User: The target is the endoribonuclease YbeY, or possibly one domain of it: MVDVINNSHRPAPRAWPVSCRNMAHQAMKVLKIGKYDIAVTLVEPAAIKKLNKRYRKHNQVTDVLSFTYDLNKKYLNGEIIICLSQAKTQSLRRQHSLLTELQILTAHGLIHLGGYDHMIAGERRQMRVLEKKVLGKTVAEHLD

The starting binder is this nanobody: EVQLVESGGGLVQAGGSLRLSCVASGIQGDFDRNAWYRQPPGNERDWVATIGFDRTYLADSVKGRFTVSRDNAKNTLYLQMNSLEPEDTATYYCWDDMIIIWGQGTLVTVSS

Predicted complex (target, then binder):
């Protein structure tokens, strides 16, 4: 099950909920996870700053946080929190749509839910490979 | 300092119900205890339930039978357990922020 939630004050792109669910299903397939119950939530900067401070010890706004509650051989439970306004700012800087930026952030968060850590050098390369598989050819062209 | 005190365990017949409580002391302000774990006798500790940021999450084995909730005014996390099965027999623990401190837990025994 994948829940897509907008707890921001702004509308998400109209295609976002379906795109997000499709990417989550693709990510679970790539990660070989057969059962899952996850949520992807859009929030305001204040909410994600509070979470970043509490759980990552950084008192600042960030673009995406992932929380894995259960990852075992049979099941994945967790959630991804995305700051919609930060994603908008990044999309303008990177010169692609807000939808494309949200897709990139979601793919990144999904691979993290699967237990990968981009701060570990060997896993960083592996994460990028997996992100490209989740995003597909067209959207993956916008990575970095 | 933080102390986590779980309560509400006991002996119950299969099909019965129990409500577990977890109270924290020594914390001022926002307190976000949000998860339950359990350790069956002779086994490893398993995740049971989490209150996430916008919904709750439950282990597949307890979906439809257990409910997790929080009363912020009382700084209390709850686990409502219905339709209990012998496989639910375990010591139940609550958790806040990360796996750092475990209390004594509360024992739940479900008899056939």
């Amino acid at each position: 099950m994948v829940d897509v939630i907008n707890n921001s004050h702004r509308p998400a792109p109209r295609a976002w909920p379906v795109s997000c669910r499709n990417m989550a299903h693709q990510a679970m397939k790539v990660l070989k996870i057969g059962k899952y119950d996850i949520a992807v939530t859009l929030v305001e900067p204040a909410a994600i700053k509070k979470l970043n401070k509490r759980y990552r010890k950084h008192n600042q706004v960030t673009d995406v946080l992932s929380f894995t509650y259960d990852l075992n051989k049979k099941y994945l439970n967790g959630e991804i929190i995305i700051c919609l306004s930060q994603a908008k700012t990044q999309s303008l800087r990177r010169q692609h749509s807000l939808l494309t930026e949200l897709q990139i952030l979601t793919a990144h968060g999904l691979i993290h839910l699967g237990g990968y850590d981009h701060m570990i050098a060997g896993e960083r390369r592996q994460m990028r490979v997996l992100e490209k598989k989740v995003l597909g050819k067209t959207v993956a062209e916008h990575l970095d | 300092e933080v102390q986590l005190v779980e309560s509400g365990g006991g002996l119950v017949q299969a099909g019965g119900s129990l409500r577990l409580s977890c109270v924290a002391s020594g914390i001022q302000g926002d307190f976000d205890r949000n998860a339950w774990y359990r350790q069956p006798p002779g086994n490893e500790r398993d995740w049971v339930a989490t209150i996430g940021f916008d919904r709750t999450y439950l282990a597949d084995s307890v979906k439809g039978r257990f409910t997790v909730s929080r009363d912020n005014a009382k700084n209390t996390l709850y686990l409502q357990m219905n339709s209990l099965e012998p496989e639910d027999t375990a010591t139940y623990y609550c958790w806040d922020d990360m796996i750092i401190i475990w209390g004594q837990g509360t024992l739940v025994t479900v008899s056939s």

Where do they meet?

Expert: The target offers strands carrying acidic D3, D37 and E79 among nonpolar residues, a helical stretch with R54 and Y55, and a loop around Y69. Numbering is sequential along each chain, not by antibody convention. All structures and binding changes here are computed, and none is confirmed by measurement.

User: The first candidate swaps R to N at position 55 in CDR2, where arginine forms salt bridges with target D3 and D37. How does that affect recognition?

Expert: Predicted recognition suffers badly, and no reliable pose emerges. Neutral asparagine probably cannot replace those charge pairs. The start remains our working design.

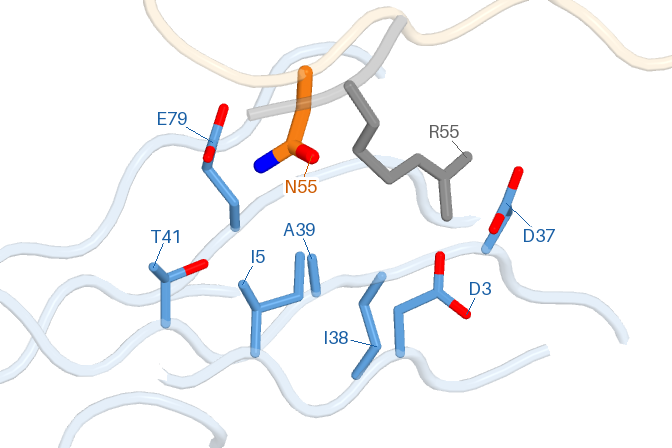
R to N at position 55, overlaid on the earlier pose, with the old side chain gray, the new orange, and target residues including D3 and D37 blue. Dashes in these pictures mark polar contacts in a single prediction; a bond that most other predictions lack is treated as absent in the text.

User: Take R to V at position 55 with D to G at position 97, a CDR3 residue grazing target Y55. Does the binder hold on differently?

Expert: Yes, it is predicted to lose hold, and its placement is uncertain. Losing arginine's salt bridges is a plausible cause, though neither swap is isolated. Both are dropped.

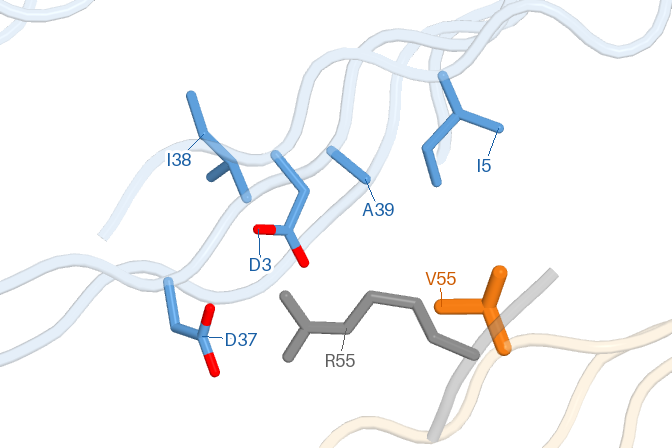
R to V at position 55, overlaid on the earlier pose near target D3 and D37.

User: Binder F53 lies against target L51, Y55, F67, E79 and I81, with a backbone hydrogen bond to E79. Would F to P at position 53 loosen the hold?

Expert: Yes, the modelled hold loosens greatly, with no convincing pose. Proline likely leaves this largely nonpolar patch uncovered and may distort the backbone. Phenylalanine stays.

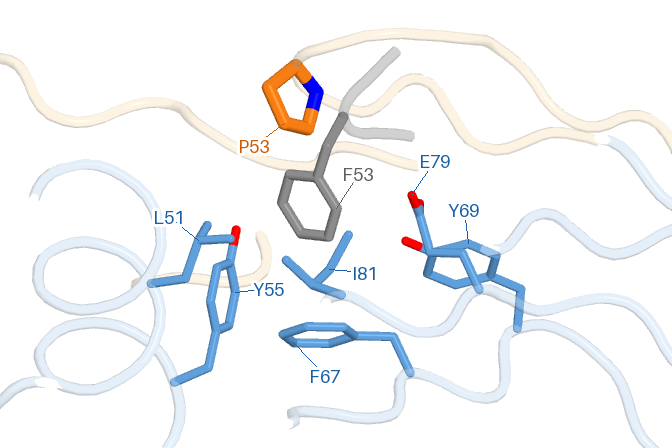
F to P at position 53, overlaid on the earlier pose near target L51, F67 and I81.

User: Binder Y57 rests on target Y69, G78 and E79. Does Y to K at position 57, with F to T at position 53, bind the target more firmly?

Expert: No, far less firmly in the prediction, which cannot place the binder reliably. Removing both rings presumably costs considerable packing, but their shares cannot be separated. Neither swap is kept.

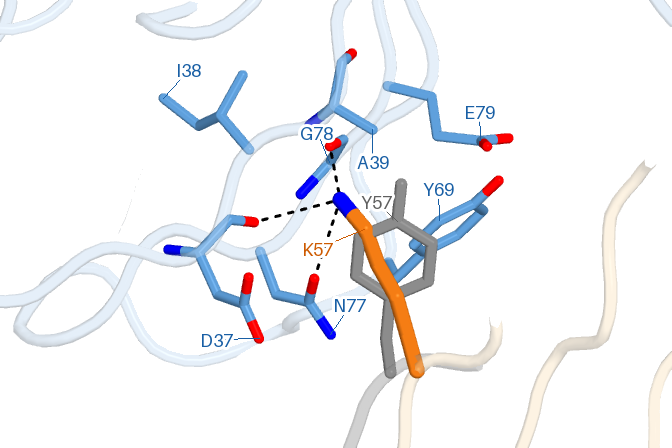
Y to K at position 57, beside target Y69, G78 and E79.

User: Binder L58 only brushes target Y75 and N77. What does L to M at position 58 do to recognition?

Expert: Predicted recognition looks essentially the same. Methionine just skims target N77, suggesting that this side chain contributes little. Leucine stays.

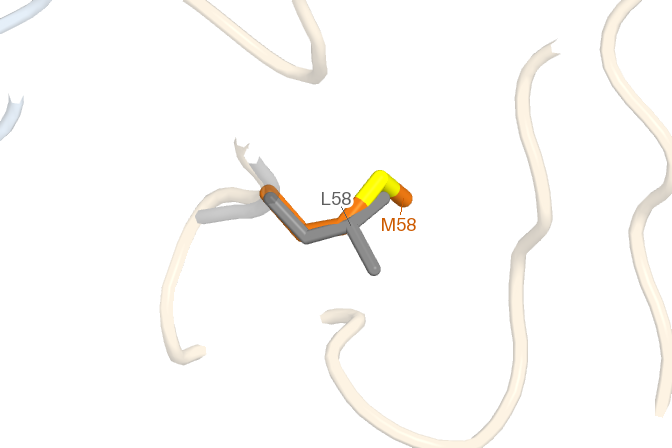
L to M at position 58, with no target residue near enough to draw.

User: With Y to F at position 57, the ring against target Y69, G78 and E79 loses its hydroxyl. Is the hold any different?

Expert: Yes, the binder is predicted to hold on better. Phenylalanine keeps those contacts and adds target I38 and A39, perhaps settling more closely without a polar group to bury. Binder L58 gains a backbone hydrogen bond to target N77, while binder F53 loses contact with target Y55. This becomes the working design.

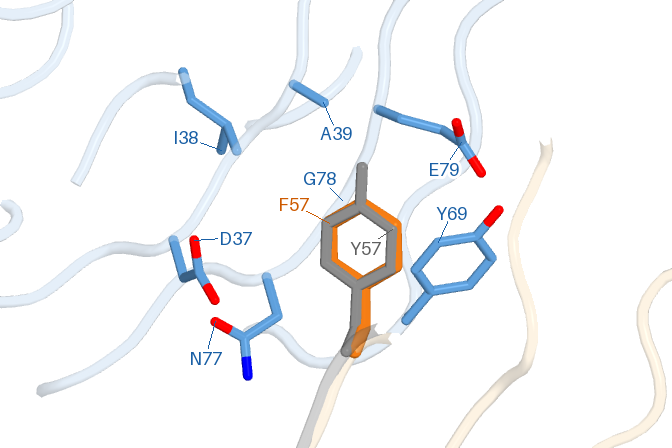
Y to F at position 57, among target I38, A39, Y69 and E79.

User: Binder D32 in CDR1 now touches target R54 and forms a salt bridge with it. Would D to I at position 32 loosen the hold?

Expert: No, the computed hold is about unchanged. Isoleucine still touches target R54 without the bridge, so that charge pair seems dispensable. Binder F57 gains contact with target D37, and binder L58 loses its backbone bond. Aspartate stays.

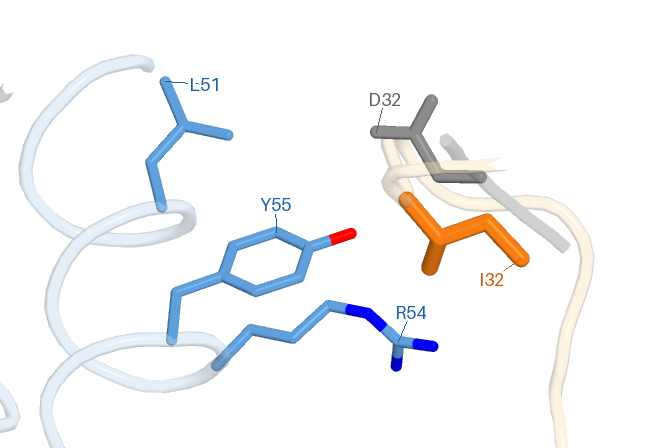
D to I at position 32, near target L51, R54 and Y55.

User: Binder D54 touches target I5 and hydrogen-bonds to target N7. Does D to Y at position 54 leave the target more firmly bound?

Expert: Yes, more firmly, as modelled. Tyrosine spreads over target N7, T41, V43 and I81, with a backbone hydrogen bond to E79. Its broad ring probably covers strand surface that aspartate cannot. Elsewhere, binder D32 and F53 regain target Y55, while binder D96 loses a salt bridge with target R54. The swap carries forward.

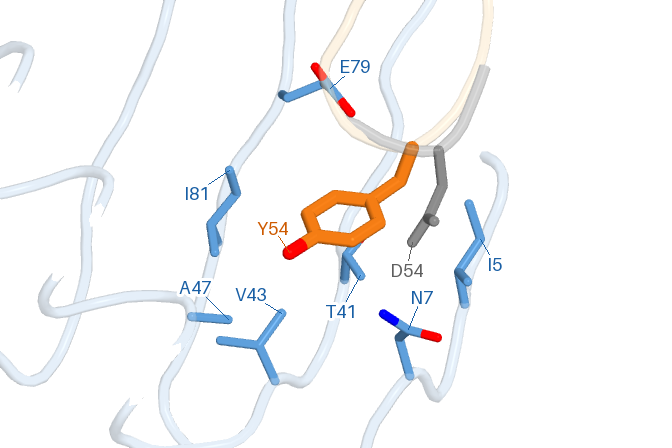
D to Y at position 54, facing target N7, T41, V43 and I81.

User: How does recognition respond to Y to L at position 54, replacing that ring across the strands?

Expert: Predicted recognition suffers. Leucine retains only target N7, so hydrophobicity alone appears insufficient without the ring's reach. Tyrosine stays.

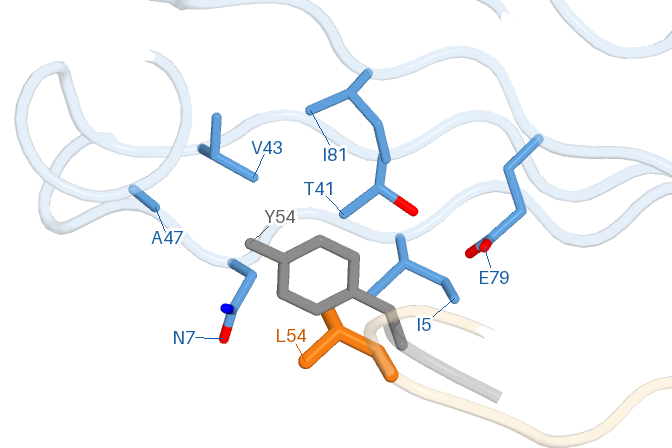
Y to L at position 54, facing target N7, T41, V43 and I81.

User: Binder T50 sits against target Y69. Does T to N at position 50 change the hold?

Expert: Not really; the prediction is much as before. Asparagine also meets target Y69, apparently an even trade between small polar residues. Binder R55 gains contact with target I5, while binder Y54 loses its backbone bond. The working design is unchanged.

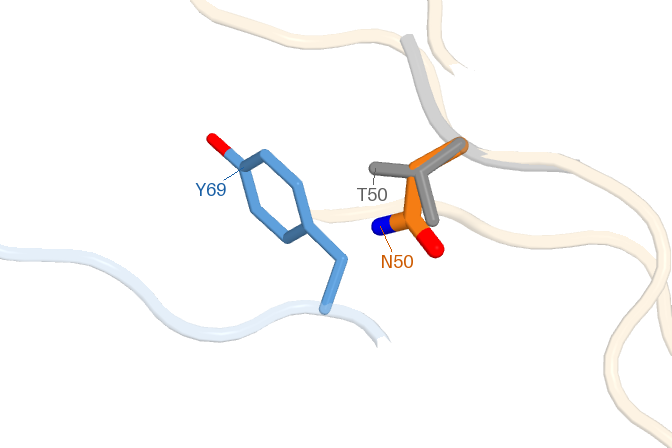
T to N at position 50, beside target Y69.

User: Binder R55 pairs with target D3 and D37, and binder F57 contacts target D37, Y69, G78 and E79. Would R to V at position 55 plus F to N at position 57 loosen things?

Expert: Yes, the predicted hold loosens sharply, leaving no dependable pose. Removing both charge and ring probably undermines neighbouring anchors, though neither is tested alone here. Both swaps are dropped.

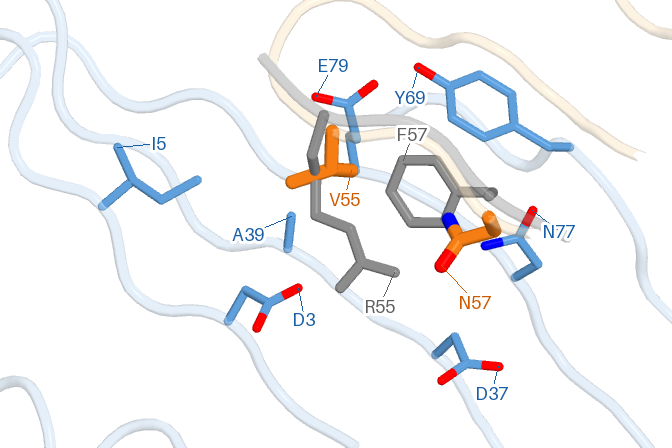
R to V at position 55 and F to N at position 57, near target D3, D37 and Y69.

User: Binder F31 has no consistent target contact, while binder M98 leans on target R54 and Y55. Is binding firmer with F to T at position 31 and M to N at position 98?

Expert: Yes, it is predicted to be firmer. Threonine grazes target R54, and asparagine hydrogen-bonds to it. Target Y55 gains packing from binder D32 and a hydrogen bond from binder D97, but loses binder R33. Polar partners may suit this helix, although neither swap can take sole credit. Both join the working design.

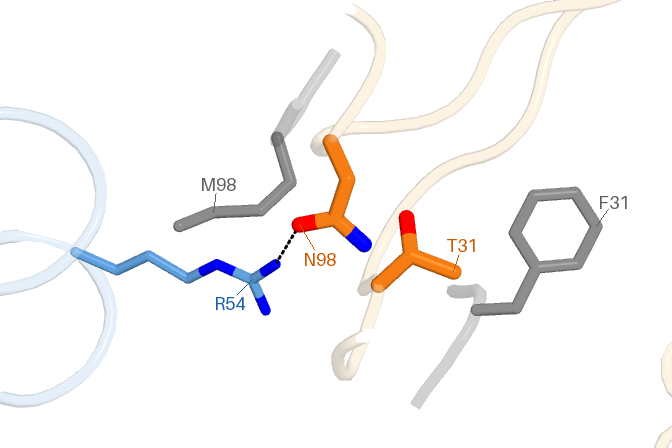
F to T at position 31 and M to N at position 98 near target R54, with the old binder overlaid on the new pose.

User: Binder R55 now touches target D3 and A39 and bridges to D37. What does R to W at position 55 mean for recognition?

Expert: Computed recognition suffers. Tryptophan contacts target D3, I5 and A39, hydrogen-bonds to D3 and makes a backbone bond to E79. However, the salt bridge disappears, and binder W47 loses target Y69. Extra contacts apparently cannot replace the charge, so arginine stays.

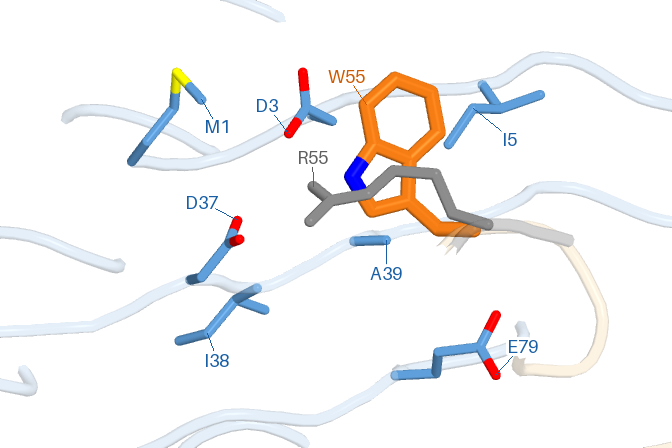
R to W at position 55, near target D3, I5, D37 and A39.

User: Back at the threonine against target Y69, does T to I at position 50 alter the hold?

Expert: Yes, the modelled binder holds on better. Isoleucine touches the same ring, plausibly suiting it better than polar threonine or asparagine. Framework contacts also shift, so the cause may not be local: binder Y37 engages target Y69 and L71, and binder E44 meets target N72, while binder W47 loses target Y69 and D70, and binder D60 loses its bridge to target K35. The swap is kept.

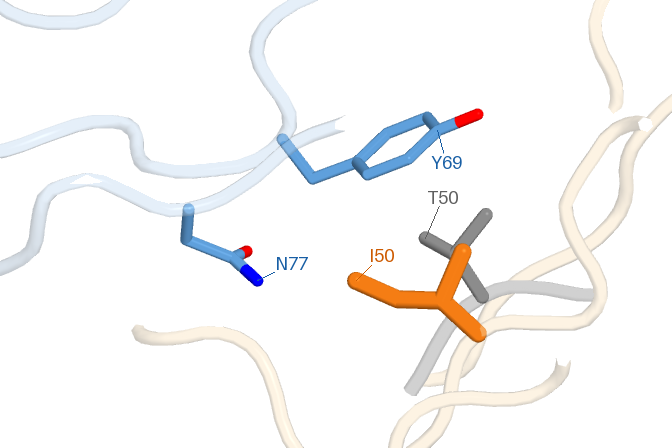
T to I at position 50, beside target Y69 and N77.

User: Would R to K at position 55, where arginine bridges to target D3 and D37, loosen the hold?

Expert: No, the expected hold is about unchanged. Lysine preserves both salt bridges, although binder F57 loses target G78. Positive charge seems to be the main requirement here. Arginine stays.

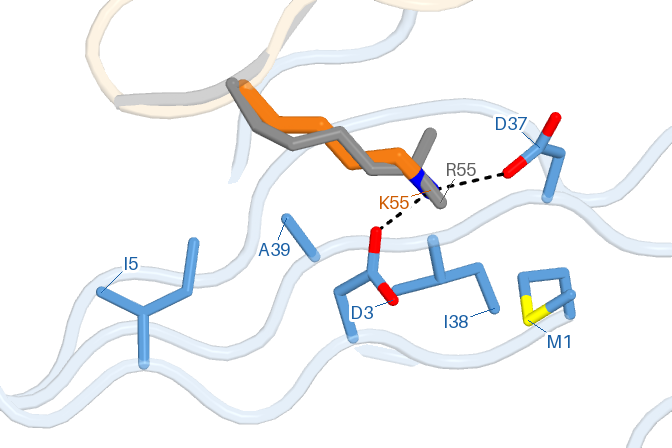
R to K at position 55, near target D3, D37 and A39.

User: Which design comes out best overall?

Expert: It combines F to T at position 31, T to I at position 50, D to Y at position 54, Y to F at position 57 and M to N at position 98. Its modelled interface is confident, and its predicted binding is far better than the start's.

Its sequence is: EVQLVESGGGLVQAGGSLRLSCVASGIQGDTDRNAWYRQPPGNERDWVAIIGFYRTFLADSVKGRFTVSRDNAKNTLYLQMNSLEPEDTATYYCWDDNIIIWGQGTLVTVSS

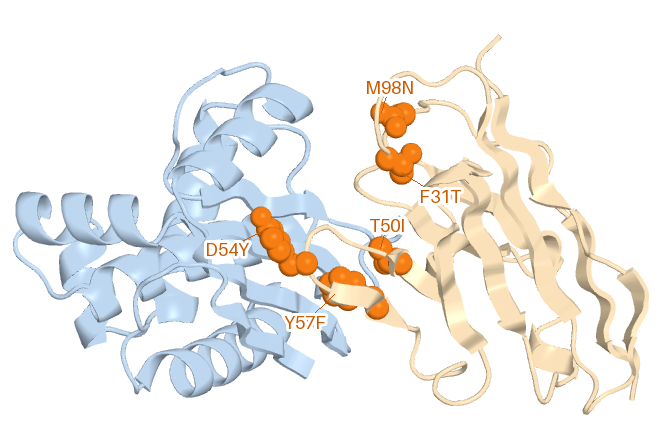
The final complex, with the target pale blue, the binder pale orange and the changed side chains as orange spheres.

User: So what does this target want from a binder?

Expert: The predictions favor an interface carried by CDR2: phenylalanine at 53 against target L51, F67 and I81, tyrosine at 54 across the strands, arginine or lysine at 55 for target D3 and D37, and phenylalanine at 57 with isoleucine at 50 around target Y69. Near target R54, they favor polar residues at binder positions 31 and 98, tested only together. They argue against neutral side chains at 55, proline at 53, and giving up the rings at 53, 54 and 57.